Designing a nanobody against a DUF2283 domain-containing protein

The starting design is a nanobody modelled against strands and loops of a DUF2283 domain-containing protein from Actinomycetes.

Target sequence: MRVTFDAEDNVGYIHFVEEPMPDRSARRIVAEDERGSAVVLDFDGEGRLIGVELLSARRQLHPDLLGTADRVG

Starting binder: QVQLVESGGGLVQAGGSLTLSCVASGRTRHVYGYGWFRQAPGKEREFVAAINWLRDTTNYADSVKGRFTISRDDAKNTVYLQMNSLKPEETAVYYCAAAKGLTYGREAPEYAYWGQGTQVTVSS

Modelled complex:
Amino acid sequence: MRVTFDAEDNVGYIHFVEEPMPDRSARRIVAEDERGSAVVLDFDGEGRLIGVELLSARRQLHPDLLGTADRVG
Amino acid sequence: QVQLVESGGGLVQAGGSLTLSCVASGRTRHVYGYGWFRQAPGKEREFVAAINWLRDTTNYADSVKGRFTISRDDAKNTVYLQMNSLKPEETAVYYCAAAKGLTYGREAPEYAYWGQGTQVTVSS
């Protein structure tokens, strides 16, 4: 399990599987936190969970988890 | 860290058609929405069309419904605006914009990234 963080755009991603990144047309479930920011669950073509995207990472991820994330931006 | 480049503008006669393209580059995986806005000389920037595939929505200004179509090619990081039956009053600079997350797409402040624009001139 690998966490990545784009600090410039404030986007986090939790990778449950190693590469590749999911097809953007693939199945997804969108949740909205109490402040209106998205949490996107990504699934492969067979309906299996492969990752979670956090579109307001500094608020949506615990600081300890964020602090250990690989920086990608 | 997202750059947007518009193309496809130019001179067209009234009743004609143009297709605008907007190519996104940089770190684009978090981009879930594109919008087109336009600004005519002496007027405020106005909304034209938006697409958001996190919401699975398209939106159009009332003045362009039925004539303009927004679409995307995710593999190319490109969004298109097909403009048919163009009118002289649609002469403007057209801007592409991109957003992350859950946007309705009608309001300029929803967009974090903007292109420099492409000129469309519709002659009578």

All structures and outcomes here come from computational predictions of the interface, not from measurements. Numbering is sequential along each chain and follows no antibody scheme. Residues belong to the binder unless identified as the target's.

In CDR1, Arg27 forms a salt bridge with target Asp6, while His30 and Tyr32 hydrogen-bond to target Asp9 and Glu53, respectively. In CDR2, Leu54 rests on target Val30 and Val40. In CDR3, Lys100 hydrogen-bonds to the target backbone at Asp9 and Leu55. Each candidate is built from and compared with the incumbent, the best design so far.

Candidate 1. Arg29 touches target Met21 and Pro22, and Tyr113 hydrogen-bonds to target Asp9. What do R29Q and Y113G do?

Prediction: The pair is predicted to be damaging. No reliable placement emerges, so lost hydrogen bonds are only a possible cause.

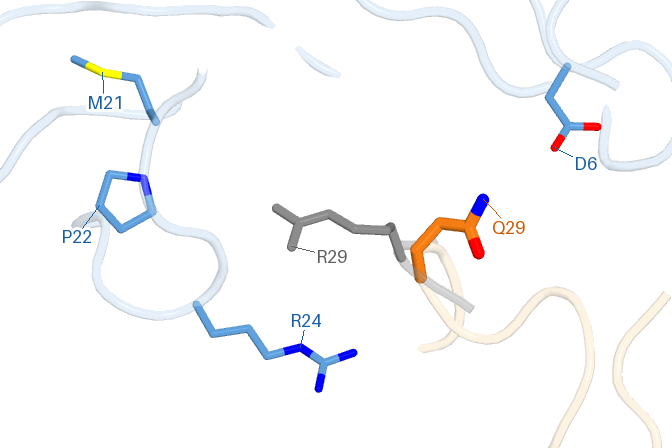
R29Q near target Met21 and Pro22, with the old side chain gray, the new one orange and target residues blue. In every panel, a dashed line is a polar contact in that particular model; the discussion ignores those that don't recur across predictions.

Candidate 2. What if R27M replaces the arginine contacting target Asp6 and Val72, and Y113L the tyrosine bonded to target Asp9?

Prediction: Predicted binding is weaker, and the pose is uncertain. Neither new side chain complements an aspartate, which may be why.

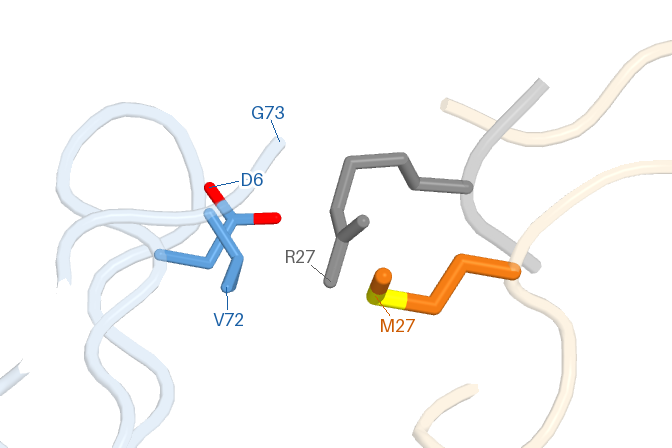
R27M beside target Asp6 and Val72.

Candidate 3. Gly101 grazes target Leu55, while Arg55, Glu107 and Ala112 lack lasting contacts. How do R55K, G101Y, E107L and A112D fare?

Prediction: The predicted effect is strongly positive, and all four mutations carry forward. The binder shifts, laying Tyr101 against target Val30, Glu32, Ser37, Ala38 and Leu55. Target Glu32 gains a hydrogen bond from Tyr101 and a salt bridge from Lys55, and Arg27 adds bridges to target Glu8 and Asp9. Leu107 and Asp112 make no stable contact. Covering nonpolar surface while pairing charges probably helps, though no mutation can be credited alone.

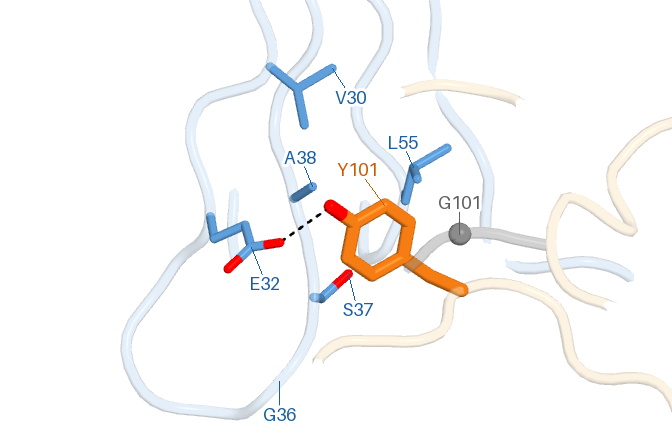
G101Y among target Val30, Glu32, Ala38 and Leu55.

Candidate 4. Tyr32 contacts target Glu53 and Leu55, and Trp53 now only brushes target Arg28. What follows from Y32H and W53L?

Prediction: This is expected to be a stronger binder and becomes the incumbent. His32 hydrogen-bonds to target Arg28 and Glu53 and still touches target Leu55; Leu53 has no regular partner. Either the added bond or the reduced bulk could be responsible.

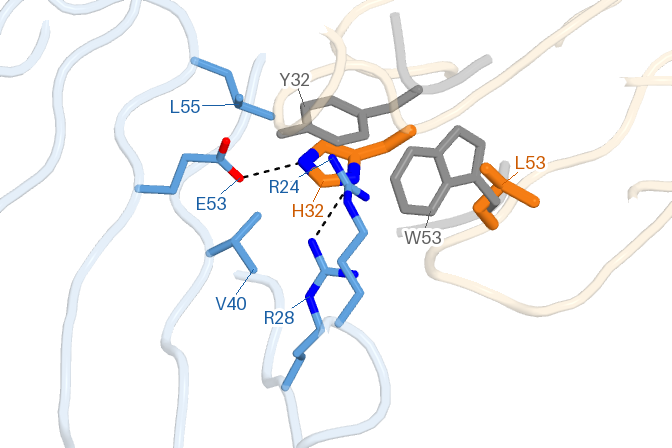
Y32H and W53L near target Arg28, Glu53 and Leu55.

Candidate 5. Arg29 leans on target Met21, and Lys55 pairs with target Glu32. What about R29K with K55P?

Prediction: Predicted binding is much weaker. Lys29 only skims the target, Pro55 forms no bridge, and Tyr101 slips off target Ser37 and Leu55. Besides removing a charge, proline may distort CDR2.

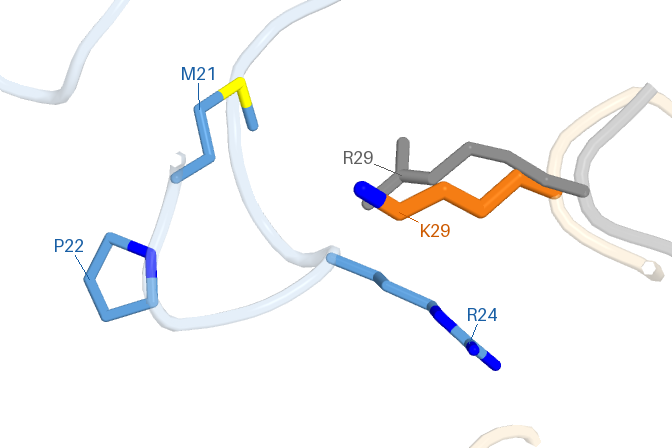
R29K near target Met21, Pro22 and Arg24.

Candidate 6. Arg27 contacts target Asp6 and Gly73, and Tyr113 bonds to target Asp9. How do R27E and Y113R compare?

Prediction: The predicted effect is strongly negative. Arg113 bridges to target Asp9, but Glu27 disengages, plausibly repelled by this acidic patch.

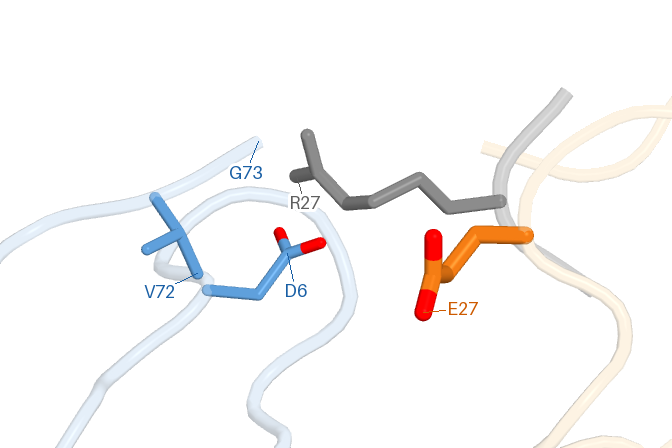
R27E beside target Asp6 and Gly73.

Candidate 7. What happens when R27Y and R29L replace the arginines at target Asp6 and Met21?

Prediction: This candidate is far less likely to bind, by the model. Both new residues make only glancing contact. Neutral tyrosine cannot reproduce the salt bridge to target Asp6, a likely part of the cost.

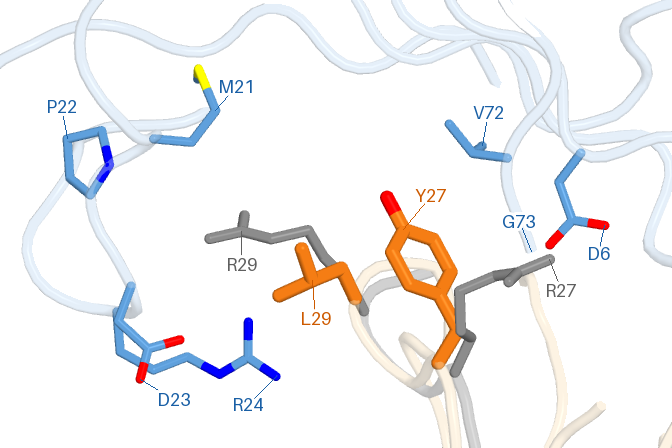
R27Y and R29L near target Asp6, Met21 and Asp23.

Candidate 8. His32 bonds to target Arg28 and Glu53, while Ala108 has no settled contact. What do the reversion H32Y and the mutation A108L bring?

Prediction: Together they are predicted to be advantageous, and both are kept. Tyr32 hydrogen-bonds to target Glu53 and lies against it and target Leu55, and Arg27 regains its bridge to target Asp9. Leu108 remains unengaged. The larger ring may fit better, but swaps in both directions at position 32 accompany gains, so the contacts do not settle the cause.

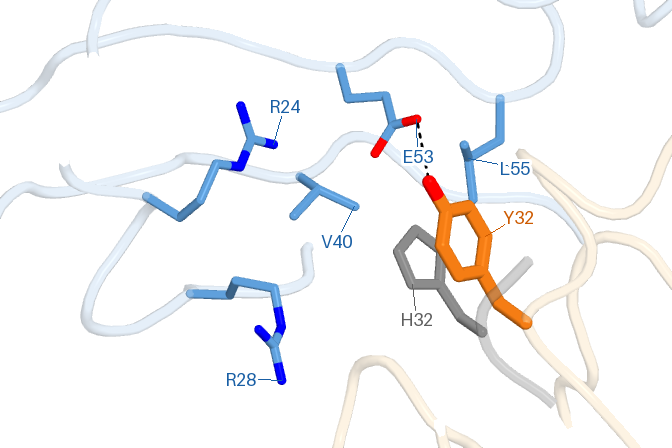
H32Y near target Arg28, Glu53 and Leu55.

Candidate 9. Lys55 and Tyr101 both contact target Val30 and Glu32; Gly33 and Arg106 have no consistent partners. What is the effect of G33S, K55R, Y101G and R106E?

Prediction: The set is predicted to be very damaging. Arg55 preserves the salt bridge, but Gly101 merely grazes target Leu55, making the missing ring the leading suspect.

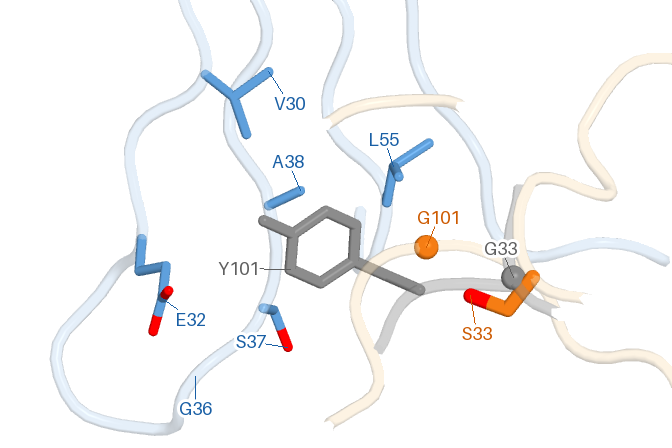
Y101G and G33S with target Val30, Glu32 and Leu55.

Candidate 10. What if K55D and Y101S replace those same partners of target Val30 and Glu32?

Prediction: A much weaker binder is expected, with no dependable pose. Aspartate may repel target Glu32, and serine is probably too small to replace the ring.

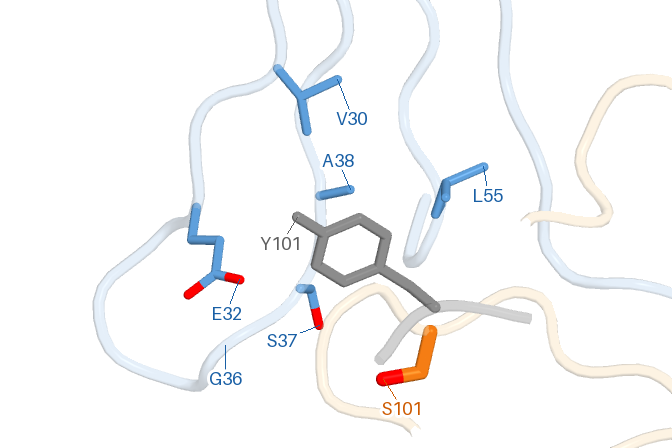
Y101S among target Val30, Glu32 and Ala38.

Candidate 11. Leu54 makes a backbone hydrogen bond with target Arg28, and Lys55 bridges to target Glu32. How do L54N and K55V fare?

Prediction: The predicted effect is sharply negative. Asn54 touches target Val30, but Val55 holds nothing, and Arg27 loses its bridge to target Asp9. Lost charge pairs may matter even with Tyr101 present.

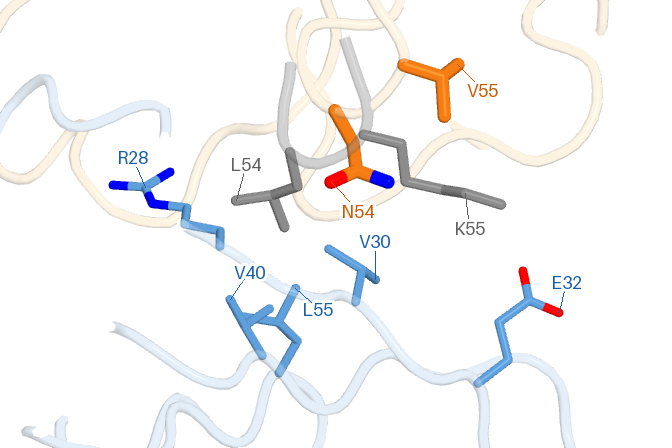
L54N and K55V near target Arg28, Val30 and Glu32.

Candidate 12. Arg27 pairs with target Asp6 and Asp9. Target Arg28 makes a backbone hydrogen bond with Leu53 and a salt bridge with Asp56, while Leu102 now lacks a stable contact. What do R27D, L53E, D56S and L102F do?

Prediction: Binding is much less likely, by the model, and the placement is unresolved. Setting Asp27 among acids while removing the charge of Asp56 could undermine both sites.

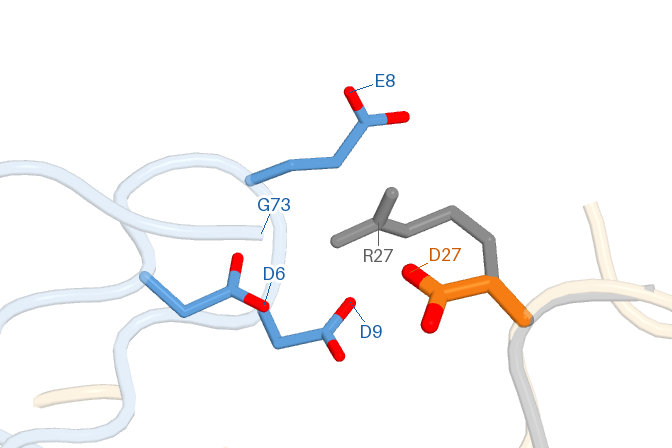
R27D overlaid on the incumbent's pose, near target Asp6, Glu8 and Asp9.

Candidate 13. Arg27, Lys55 and Asp56 all form salt bridges, and Tyr101 hydrogen-bonds to target Glu32. What comes of the nonpolar mutations R27L, K55L, D56L and Y101F?

Prediction: Predicted binding is far weaker, without a trustworthy pose. Nonpolar bulk apparently cannot replace these polar links, though the role of the tyrosine hydroxyl is not isolated.

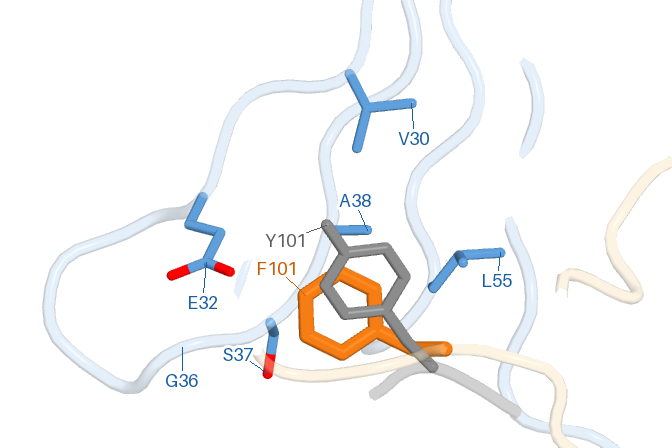
Y101F among target Val30, Glu32 and Leu55.

Candidate 14. Tyr32 and Tyr101 both touch target Leu55 and bond to target Glu53 and Glu32, respectively. What about Y32H with Y101S?

Prediction: The pair is predicted to be highly damaging, and no clear pose results. Since His32 appears in an earlier incumbent, losing Tyr101 seems the likelier cause.

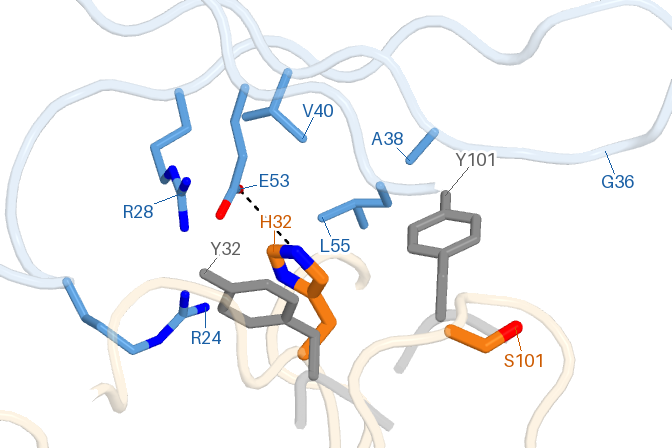
Y32H and Y101S near target Ala38, Glu53 and Leu55.

Candidate 15. Leu53 and Asp56 hold target Arg28, and Lys55 pairs with target Glu32, which Thr103 brushes. How do L53F, K55S, D56Y and T103K compare?

Prediction: This is expected to be a far weaker binder. Lys103 reaches target Gly36, but Phe53 and Tyr56 disengage and Ser55 scarcely meets target Val30. The lost salt bridges probably outweigh the new contacts.

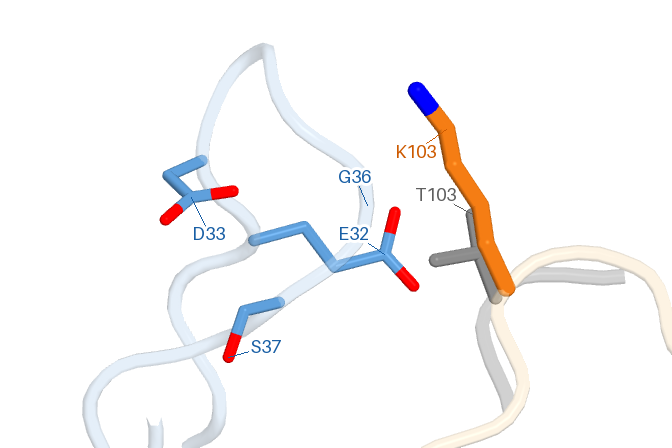
T103K beside target Glu32, Gly36 and Ser37.

Candidate 16. Lys55 and Tyr101 share target Val30 and Glu32, while Tyr104 and Leu107 have no lasting partners. What follows from K55S, Y101G, Y104T and L107E?

Prediction: A large negative effect is predicted. The binder moves, and none of the new residues engages steadily. A fresh bridge from Arg29 to target Asp42 seems unable to offset the missing ring and lysine.

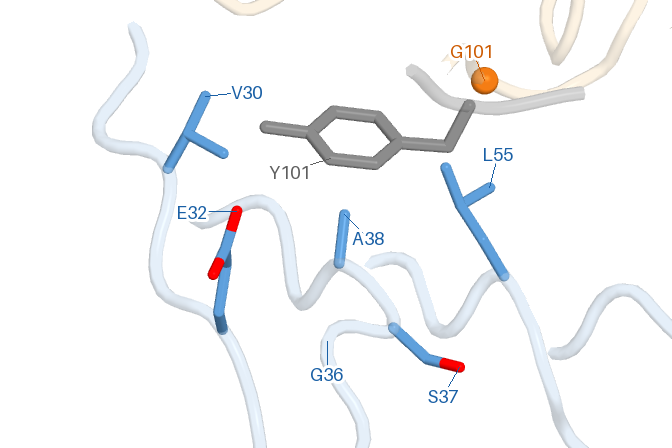
Y101G among target Val30, Glu32 and Ala38.

Candidate 17. Arg27 bridges to target Asp6 and Asp9, and Lys100 bonds to the target backbone at Asp9 and Leu55. What do R27D and K100W do?

Prediction: Predicted binding is much weaker, and the geometry is uncertain. Charge repulsion may contribute, as may exchanging a slender hydrogen-bond donor for a bulky ring.

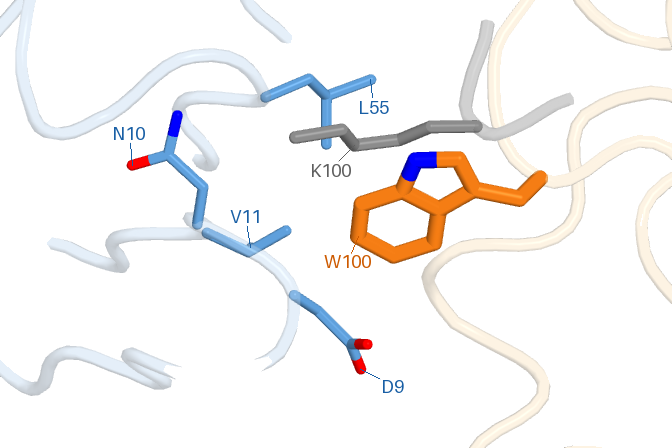
K100W near target Asp9, Val11 and Leu55.

Candidate 18. What if R27I and K100R replace those same partners of target Asp9?

Prediction: By the model, this candidate is far less likely to bind, and it finds no convincing pose. Position 100 stays positive, so the cause could be arginine's broader tip or simply the loss of Arg27.

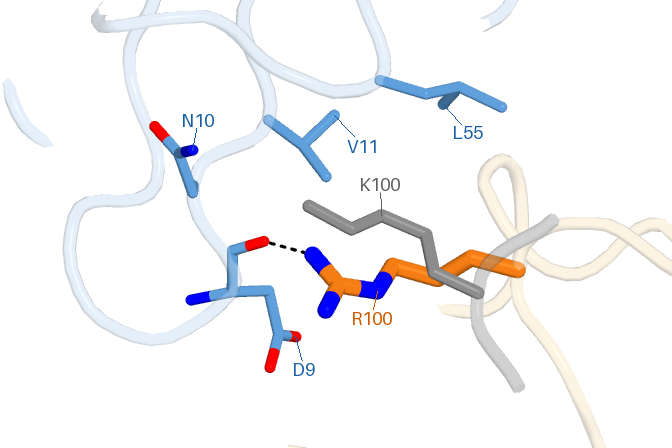
K100R near target Asp9, Asn10 and Leu55.

Candidate 19. Arg27 pairs with target Asp6 and Asp9, and Tyr32 rests on target Glu53 and Leu55. How do R27Y and Y32K fare?

Prediction: They are predicted to be severely damaging, with no reliable placement. Lysine could in principle pair with target Glu53, but apparently cannot make up for the lost arginine and ring.

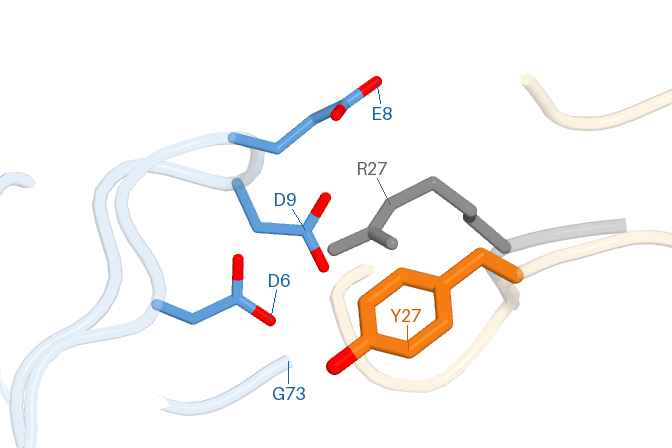
R27Y overlaid on the incumbent's pose, near target Asp6, Glu8 and Asp9.

The best design is candidate 8, predicted to bind much more strongly than the start. It carries W53L, R55K, G101Y, E107L, A108L and A112D, and its interface is modelled with confidence.

Final binder: QVQLVESGGGLVQAGGSLTLSCVASGRTRHVYGYGWFRQAPGKEREFVAAINLLKDTTNYADSVKGRFTISRDDAKNTVYLQMNSLKPEETAVYYCAAAKYLTYGRLLPEYDYWGQGTQVTVSS

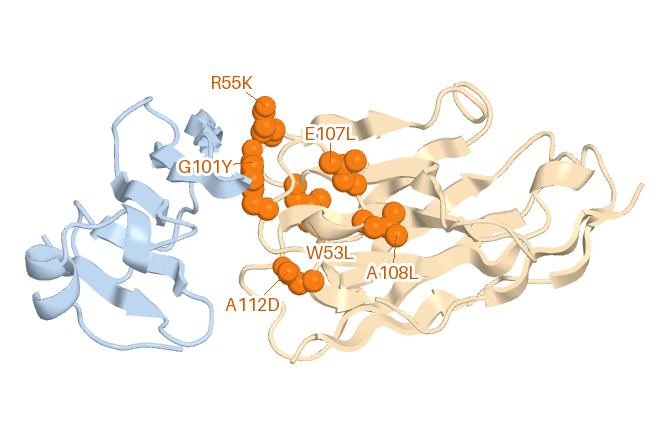
The final complex, with the target pale blue, the binder pale orange and side chains that differ from the start as orange spheres.

The predictions favor aromatic contact surrounded by matched charges. Tyr101 covers the target surface around Val30, Ala38 and Leu55 while hydrogen-bonding to target Glu32. Positive side chains suit position 27, facing target Asp6 and Asp9, and position 55, facing target Glu32. Negative Asp56 complements target Arg28, supported by backbone hydrogen bonds at positions 53 and 54. Position 32 accepts a hydrogen-bonding ring, tyrosine or histidine, at target Glu53, while His30 and Lys100 engage target Asp9.

The predictions disfavor shrinking Tyr101, making position 27 or 55 neutral or acidic, and replacing Asp56 or Lys100. Because every candidate combines mutations, these preferences are inferences, best supported for Arg27, Lys55 and Tyr101.